The target was a DUF4352 domain-containing protein from Microbacteriaceae.

Target sequence: MVEATWGQVADLGNGVQATIADSKRLEVKAETPGETSGPAVALTVELTNKSQGSIDVGSPIVTLTDQAGVLGQPTTSSPFKPFTGSVAPGKSAAAVLVFLVPRSDAGPFKLSVTYAAGQPTALFSGTI

Starting minibinder sequence: KLYLVRGFYKSGSRQIMFIVDAKDEDDAKDAFLNRLKENGFKSIDELEKYLKENPMIIKAVQIN

Folding the sequences together gives this model.
């Protein structure tokens, strides 16, 4: 477990670093059958490859919890942007991850980022 | 047990995600399909017809 606050850098192992580059509240409108509209938070997560080889960033597990431990439901509604592909040495990739969260939920929030199975989890804390 | 379940449409890059409570991965995938039905379809038959025309790969991972 690696703990950080918004904007701080966390090491995820194997030369991969993560940071929360932006956070904001918004209203999402469902664009796909099976998704729900409503108040949400959007978090920009940046992964930086500090290793000497390319890394695959396609499958990190990211969850958001409020102060009471309640999970925000993830959504793929705009502005959602997944991590894709691989990242060359010294380069970064960013994702915009969106979670349905009631307007009345002031946080603070925790964002859990696990880059790969068997690697450390980063826990970022902050308000949005 | 909590699972993050992601459905990936085989055509395009779209996906659907839910966090569900389930006893194992198979149960989690079933819960995902039920949640998908509840949020956009009138029946399981309607969902099945939709998924026949819009095939999806479903992956579940335990998060707690």
């Amino acid at each position: 477990m690696v703990e950080a606050t918004w904007g701080q850098v966390a090491d995820l192992g194997n030369g991969v670093q993560a940071t929360i580059a932006d956070s904001k509240r918004l209203e999402v409108k469902a664009e796909t059958p099976g998704e729900t509209s409503g108040p949400a938070v959007a978090l920009t997560v940046e992964l930086t490859n500090k290793s000497q080889g390319s890394i695959d960033v396609g499958s990190p597990i990211v969850t958001l919890t409020d102060q009471a431990g309640v999970l925000g439901q993830p959504t793929t509604s705009s502005p959602f942007k997944p991590f894709t592909g691989s990242v060359a040495p010294g380069k970064s990739a960013a994702a915009v991850l969106v979670f349905l969260v009631p307007r009345s939920d002031a946080g603070p929030f925790k964002l859990s980022v696990t880059y790969a199975a068997g690697q450390p989890t980063a826990l970022f804390s902050g308000t949005i | 047990k909590l699972y993050l379940v992601r459905g990936f449409y085989k055509s395009g890059s779209r996906q659907i995600m839910f966090i569900v409570d389930a006893k194992d991965e198979d149960d989690a995938k079933d819960a995902f399909l039920n949640r998908l039905k509840e949020n956009g379809f009138k029946s399981i038959d309607e969902l099945e017809k939709y998924l026949k025309e819009n095939p999806m790969i479903i992956k579940a991972v335990q998060i707690n």

All structures and binding effects here were computed, and would need confirming by experiment.

## Round 1: Positions 16 and 18

The binder's second strand took I to M at position 16 and F to M at position 18. I16 had rested against target T32 and E35, while F18 grazed G34 and Q73. Carrying both mutations, the modelled complex appeared more stable than the starting one, and this variant became the parent. M16 lay against target G34 and E35, although binder N39 lost its backbone hydrogen bond with G34. Flexible methionines may have fitted this loop more easily.

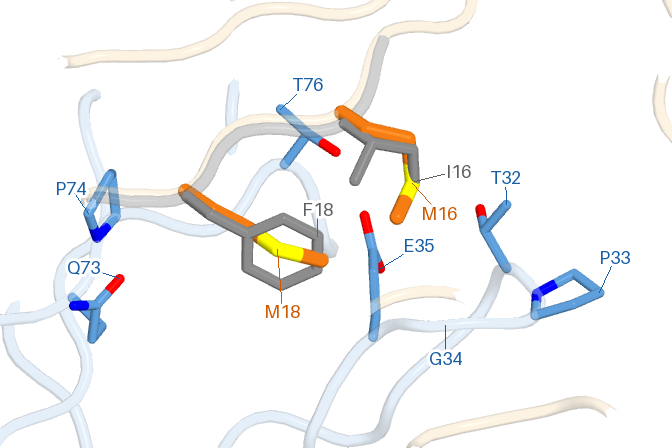
I to M at position 16 and F to M at position 18, with old side chains gray, new ones orange and target residues, including G34, E35 and Q73, blue. These views use one predicted model apiece and draw its polar contacts as dashes; some don't hold up in repeat predictions, and the text doesn't count them.

## Round 2: Positions 6 and 41

The mutations were R to S at position 6 and F to P at position 41. R6 had skimmed target S59, P60 and I61, and F41 had leaned on P33. The substitutions were predicted to reduce affinity greatly, so the parent stayed. The variant could not be placed reliably, perhaps because an aromatic ring against proline, generally a favorable pairing, was gone.

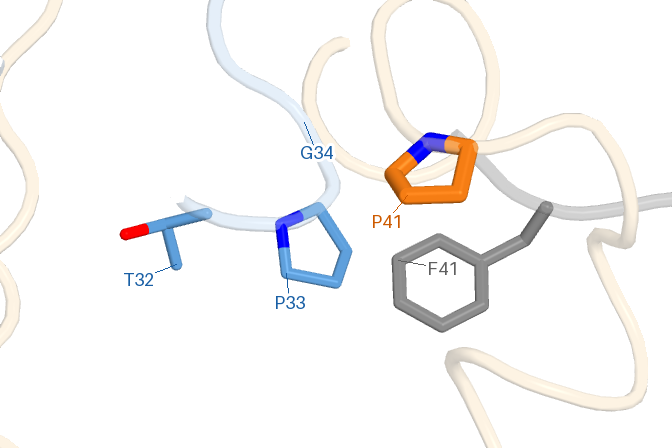
F to P at position 41, overlaid on the parent's pose near target P33.

## Round 3: Positions 2, 14, 18 and 34

This round combined L to N at position 2, R to K at position 14, M to K at position 18 and N to E at position 34. Binder L2, R14 and M18 had lightly touched target L71, T32 and the G34/Q73/P74 patch respectively; N34 had no steady partner. Judged against the parent, the variant's predicted hold was firmer, and it was carried forward. N2 and K14 settled against target L71 and T32, while K18 and N39 both hydrogen-bonded to the G34 backbone. Glycine leaves its backbone accessible, which may have suited these polar partners.

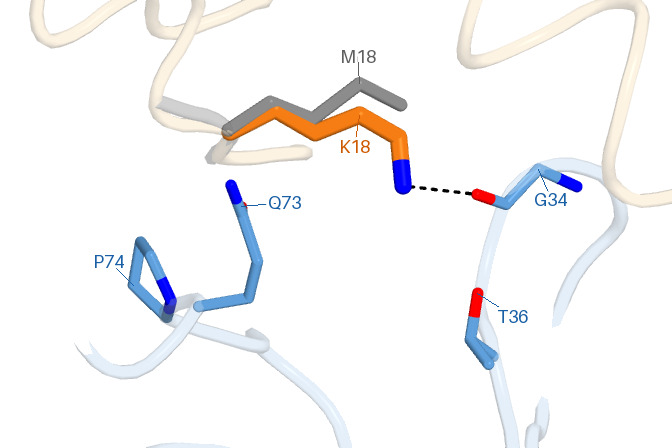
M to K at position 18, near target G34 and Q73.

## Round 4: Positions 17 and 36

Next came M to L at position 17 and L to M at position 36. M17 had contacted target P74, T76 and F80, and L36 had met G34. With these mutations, the computed complex appeared more stable than the parent's, and both were kept. The new residues retained those partners, so the cause was unclear. Elsewhere, binder R6 gained a hydrogen bond to the target P60 backbone and N39 reached E35, while K14 and Q15 lost packing.

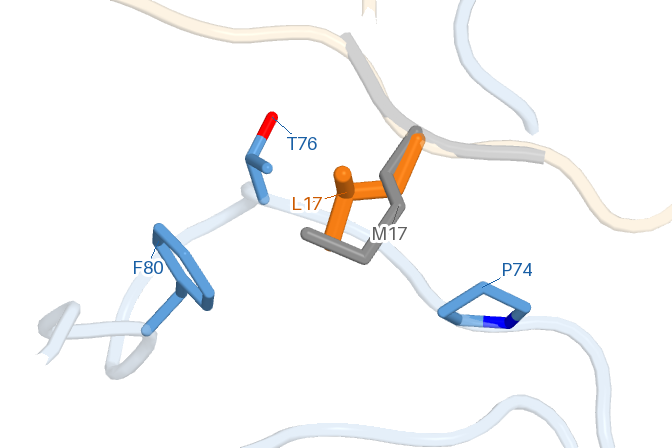
M to L at position 17, near target P74, T76 and F80.

## Round 5: Positions 6, 18, 41 and 63

The binder received R to Y at position 6, K to F at position 18, F to Y at position 41 and I to P at position 63. R6 and K18 had bonded to the target backbone at P60 and G34, F41 had covered P33, and I63 had brushed I61, T63 and L71. Together the substitutions sharply reduced predicted affinity and were dropped. No dependable binding arrangement emerged. Lost hydrogen bonds or a strand-disrupting proline could have been responsible.

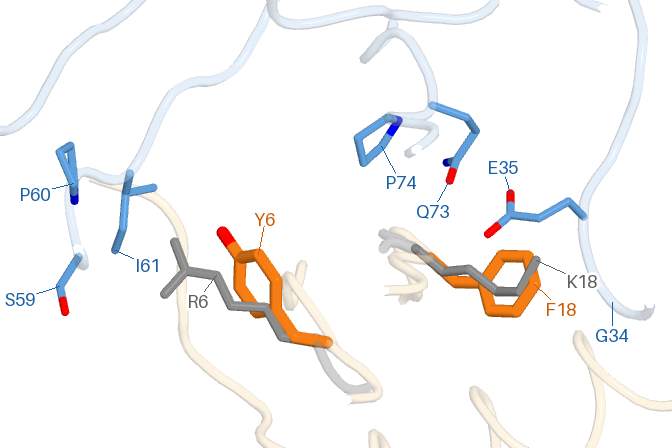
R to Y at position 6 and K to F at position 18, overlaid on the parent's pose near target P60 and G34.

## Round 6: Positions 39 and 41

A binder loop took N to E at position 39 and F to T at position 41. N39 had hydrogen-bonded to target G34 and T36 and touched E35; F41 had sat on P33. Beside the parent's, this variant's modelled hold was looser, and it was set aside. In a shifted pose, E39 bonded to target T36, and T41 to E35 and S37. These bonds apparently did not make up for the original fit around P33 and G34.

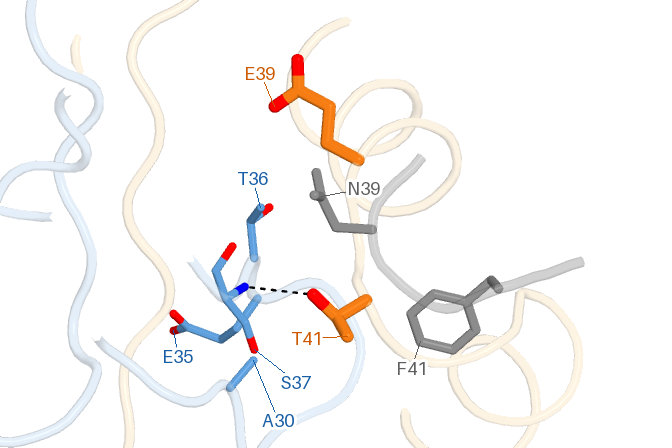
N to E at position 39 and F to T at position 41 near target E35, T36 and S37, with the parent overlaid on the new pose.

## Round 7: Positions 18 and 35

The pair tested was K to H at position 18 and R to H at position 35. K18 had bonded to the target G34 backbone, which R35 only approached. Carrying the histidines, the predicted complex appeared less stable, and the parent remained. H18 hydrogen-bonded to target Q73 and H35 to T36, while binder N39 lost its packing against E35. The surrendered contacts may have been worth more than their replacements.

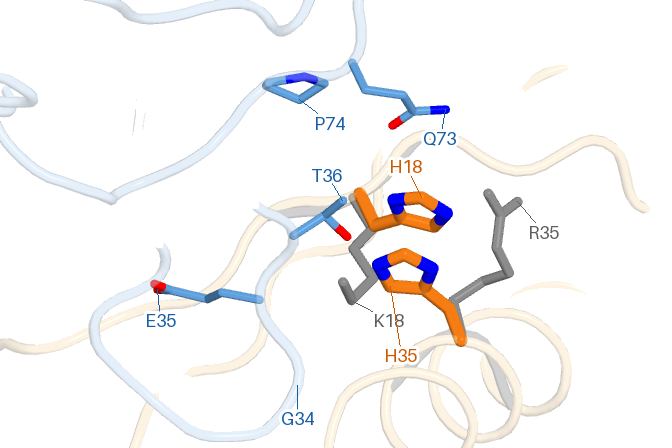
K to H at position 18 and R to H at position 35, near target G34, T36 and Q73.

## Round 8: Positions 17, 19 and 35

The mutations were L to W at position 17, I to V at position 19 and R to M at position 35. L17 had touched target P74, T76 and F80; I19 had met L71 and P74, with a backbone hydrogen bond to Q73; R35 had grazed G34. The substitutions enhanced predicted affinity, giving a new parent. W17 additionally reached target V62 and L97, V19 preserved the isoleucine's contacts, and M35 lay against Q73. The large indole probably covered the hydrophobic patch more fully, though its share was not isolated.

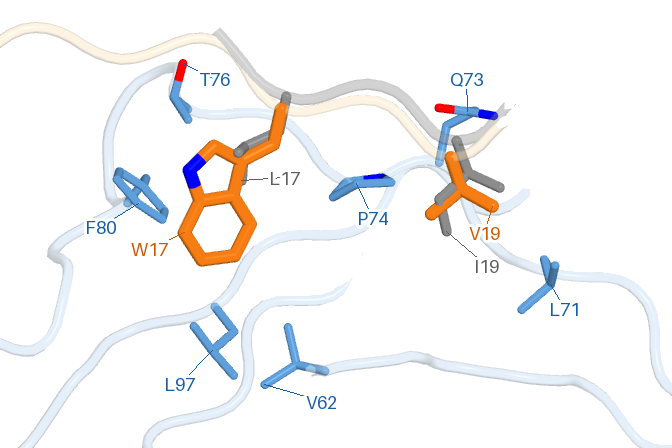
L to W at position 17 and I to V at position 19, near target V62, L71, P74, F80 and L97.

## Round 9: Positions 19, 41 and 61

This round made V to Q at position 19, F to W at position 41 and V to I at position 61. V19 had rested on target L71 and P74, F41 on P33, and binder V61 on target I61. Relative to the parent, the variant's expected hold was far looser, and it was discarded. Its placement was uncertain. Polar glutamine may have suited the nonpolar surface poorly, or the larger side chains caused crowding.

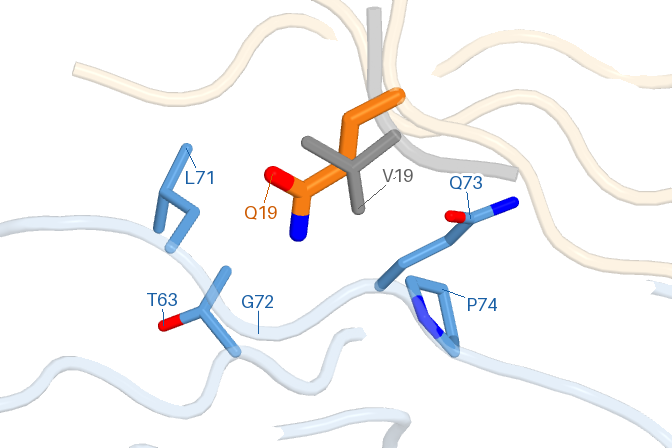
V to Q at position 19, near target L71, Q73 and P74.

## Round 10: Positions 6 and 41

Here R to Q at position 6 accompanied F to Y at position 41. R6 had touched target S59 and bonded to the P60 backbone, while F41 had covered P33. With this pair, the modelled complex appeared much less stable, so the parent stood. No trustworthy pose was available to explain why. Glutamine's shorter reach and tyrosine's added hydroxyl were both possible causes.

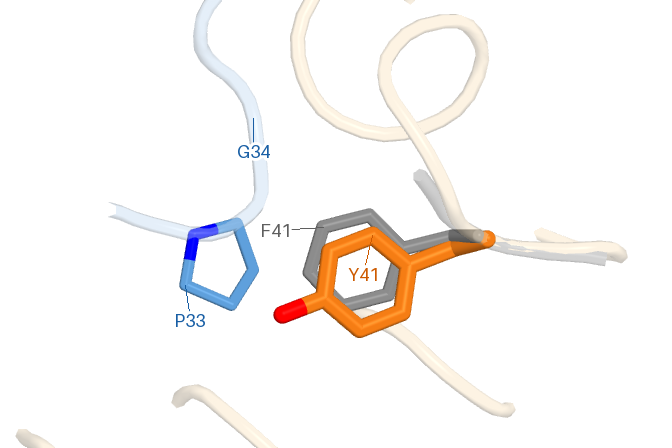
F to Y at position 41, overlaid on the parent's pose near target P33 and G34.

## Round 11: Positions 6 and 35

The binder took R to Y at position 6 and M to R at position 35. R6 had engaged target S59 and P60, and M35 had contacted Q73. The substitutions greatly reduced computed affinity and were not kept. Y6 still bonded to the target P60 backbone but left S59, and R35 scarcely reached Q73. Thinner packing may have contributed, though these modest differences hardly explained so large a drop.

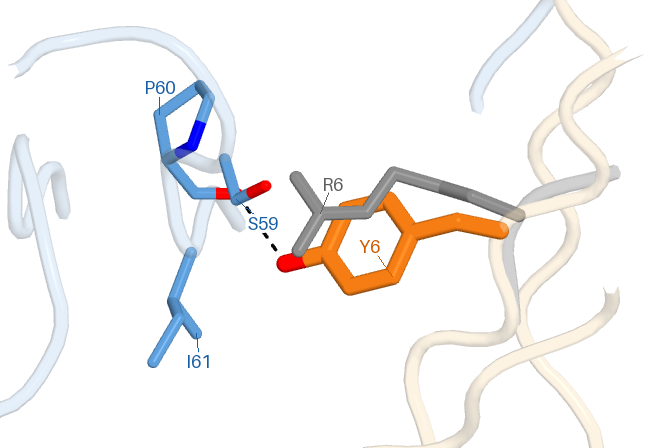
R to Y at position 6, near target S59, P60 and I61.

## Round 12: Positions 6 and 41

Next were R to I at position 6 and F to I at position 41, replacing the partners of target S59/P60 and P33 respectively. Judged against the parent, the predicted hold was much looser, and the variant was dropped. It found no convincing position on the target. Isoleucine offers neither a side-chain hydrogen bond nor a flat ring, and either absence could have mattered.

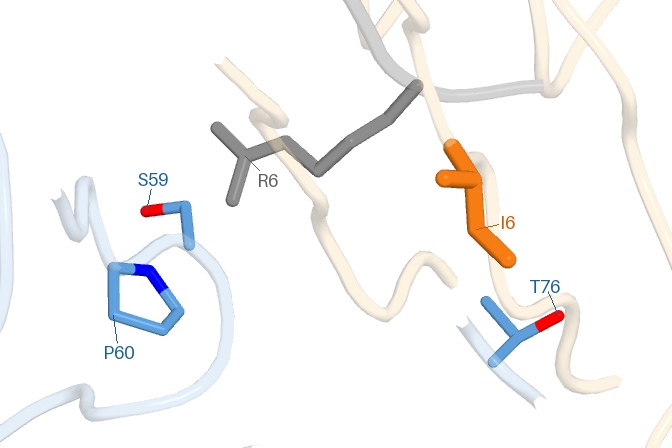
R to I at position 6, near target S59 and P60.

## Round 13: Positions 14 and 50

The mutations were K to R at position 14 and Y to W at position 50. K14 had brushed target T32, and Y50 had leaned on P33. Carrying both, the computed complex appeared about as stable as before, and the parent was retained. R14 formed a salt bridge with target E31, and W50 stayed on P33. Salt bridges must compete with water, which might explain the lack of net gain.

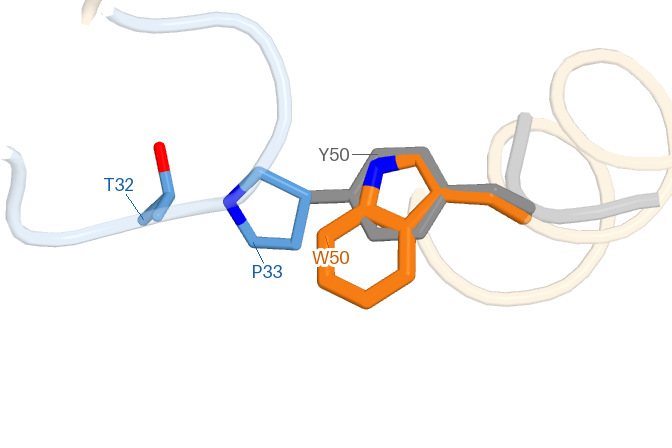
Y to W at position 50, near target T32 and P33.

## Round 14: Positions 15, 19, 35 and 50

This round joined Q to R at position 15, V to I at position 19, M to Q at position 35 and Y to F at position 50. Q15 had made a backbone hydrogen bond to target T76; V19 had met L71, Q73 and P74, M35 had met Q73, and Y50 had met P33. The substitutions reduced predicted affinity and were rejected. R15 added packing against target T76 and F80, and I19 and F50 kept their partners. However, Q35 only grazed Q73, R6 lost its P60 bond and W17 left V62, losses that plausibly outweighed the gains.

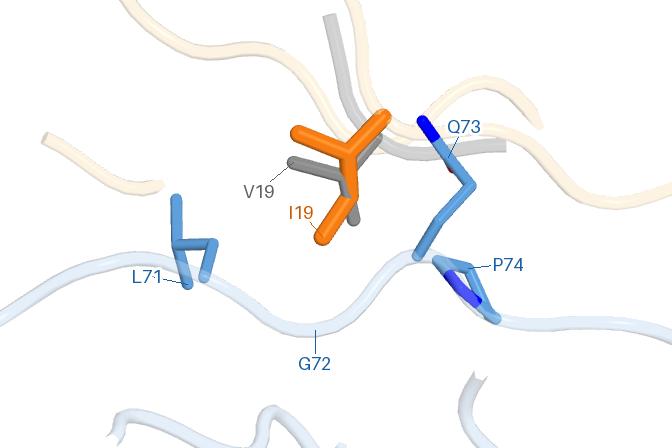
V to I at position 19, near target L71, Q73 and P74.

## Round 15: Positions 16 and 36

The pair was M to K at position 16 and M to Y at position 36. M16 had lain along target T32, G34 and E35, and M36 against G34. Compared with the parent's, the variant's modelled hold was far looser, and it went no further. Its pose was unresolved. Added charge or a bulky ring may have disturbed the close fit around the target loop.

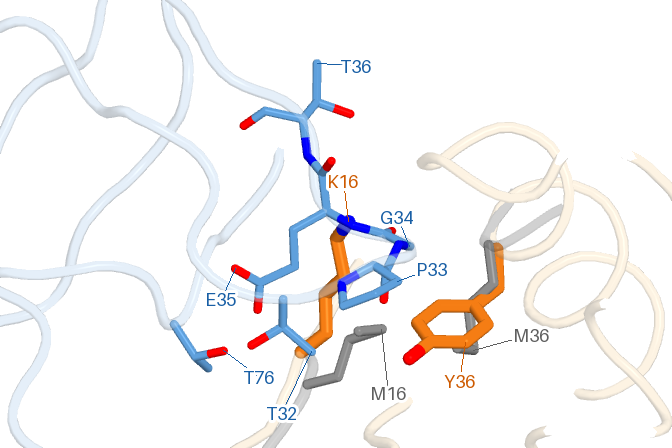
M to K at position 16 and M to Y at position 36, overlaid on the parent's pose near target T32, G34 and E35.

## Round 16: Positions 4, 16, 19 and 35

The binder received L to V at position 4, M to Q at position 16, V to M at position 19 and M to F at position 35. L4 had skimmed target P60 to V62 and P74. M16 had contacted the target's G34 loop, V19 its L71/P74 patch, and M35 its Q73. With these mutations, the predicted complex appeared far less stable, leaving the parent in place. Without a reliable structure, no single cause could be identified.

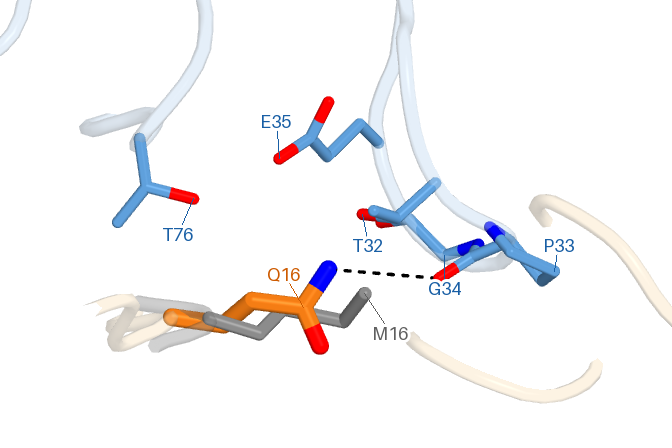
M to Q at position 16, near target T32, G34 and E35.

## Round 17: Positions 17, 36 and 45

The mutations were W to L at position 17, M to R at position 36 and D to E at position 45. W17 had spanned target V62, P74, T76, F80 and L97, M36 had touched G34, and D45 had no lasting contact. The substitutions strongly reduced expected affinity and were discarded. L17 no longer reached target V62 or L97, and R36 only brushed P33 and G34. Lost nonpolar packing at either site was a likely cause.

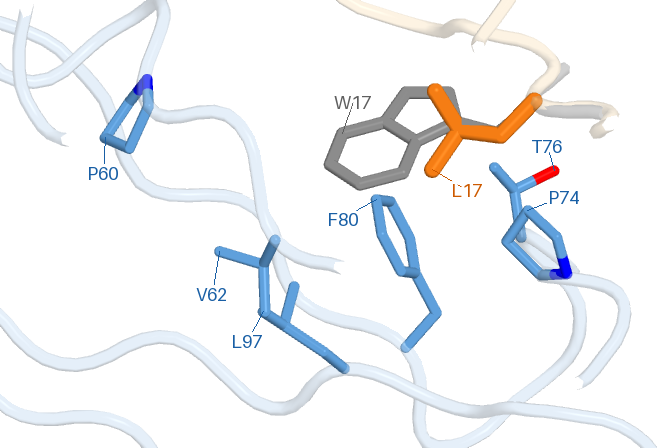
W to L at position 17, near target V62, F80 and L97.

## The resulting design

The best design came from round 8 and included the mutations of rounds 1, 3 and 4. It was predicted to bind far better than the start, with a confidently modelled interface.

Final sequence: KNYLVRGFYKSGSKQMWKVVDAKDEDDAKDAFLEMMKENGFKSIDELEKYLKENPMIIKAVQIN

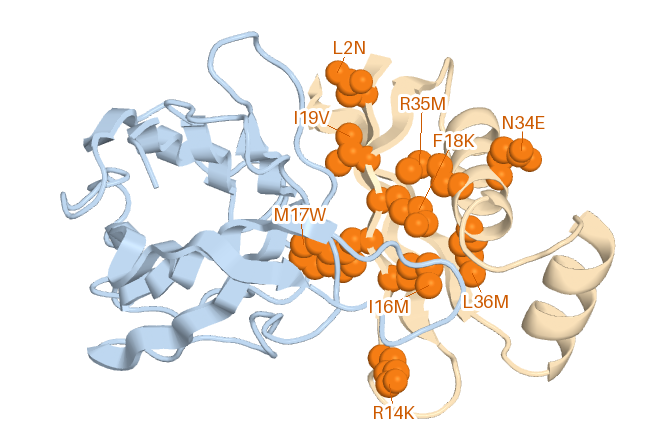
The final complex, with the target pale blue, the binder pale orange and side chains differing from the start as orange spheres.

Because mutations always came in groups, individual preferences remained inferences. On the binder's second strand, the predictions favored tryptophan at position 17 for the target's hydrophobic patch around V62, F80 and L97, and a branched nonpolar residue at 19 for L71 and P74. Around the target loop from T32 to T36, they favored methionines at binder positions 16 and 36, hydrogen bonds from K18 and N39, and aromatic rings at 41 and 50 against P33. Binder R6 beside target S59 and P60, and M35 against Q73, completed the interface.

The predictions disfavored every variant that replaced binder R6 or F41, put charge or polarity at 16 or 19, or placed tyrosine or arginine at 36. They generally favored keeping close packing and the bonds to the target G34 backbone over trading them for new polar contacts.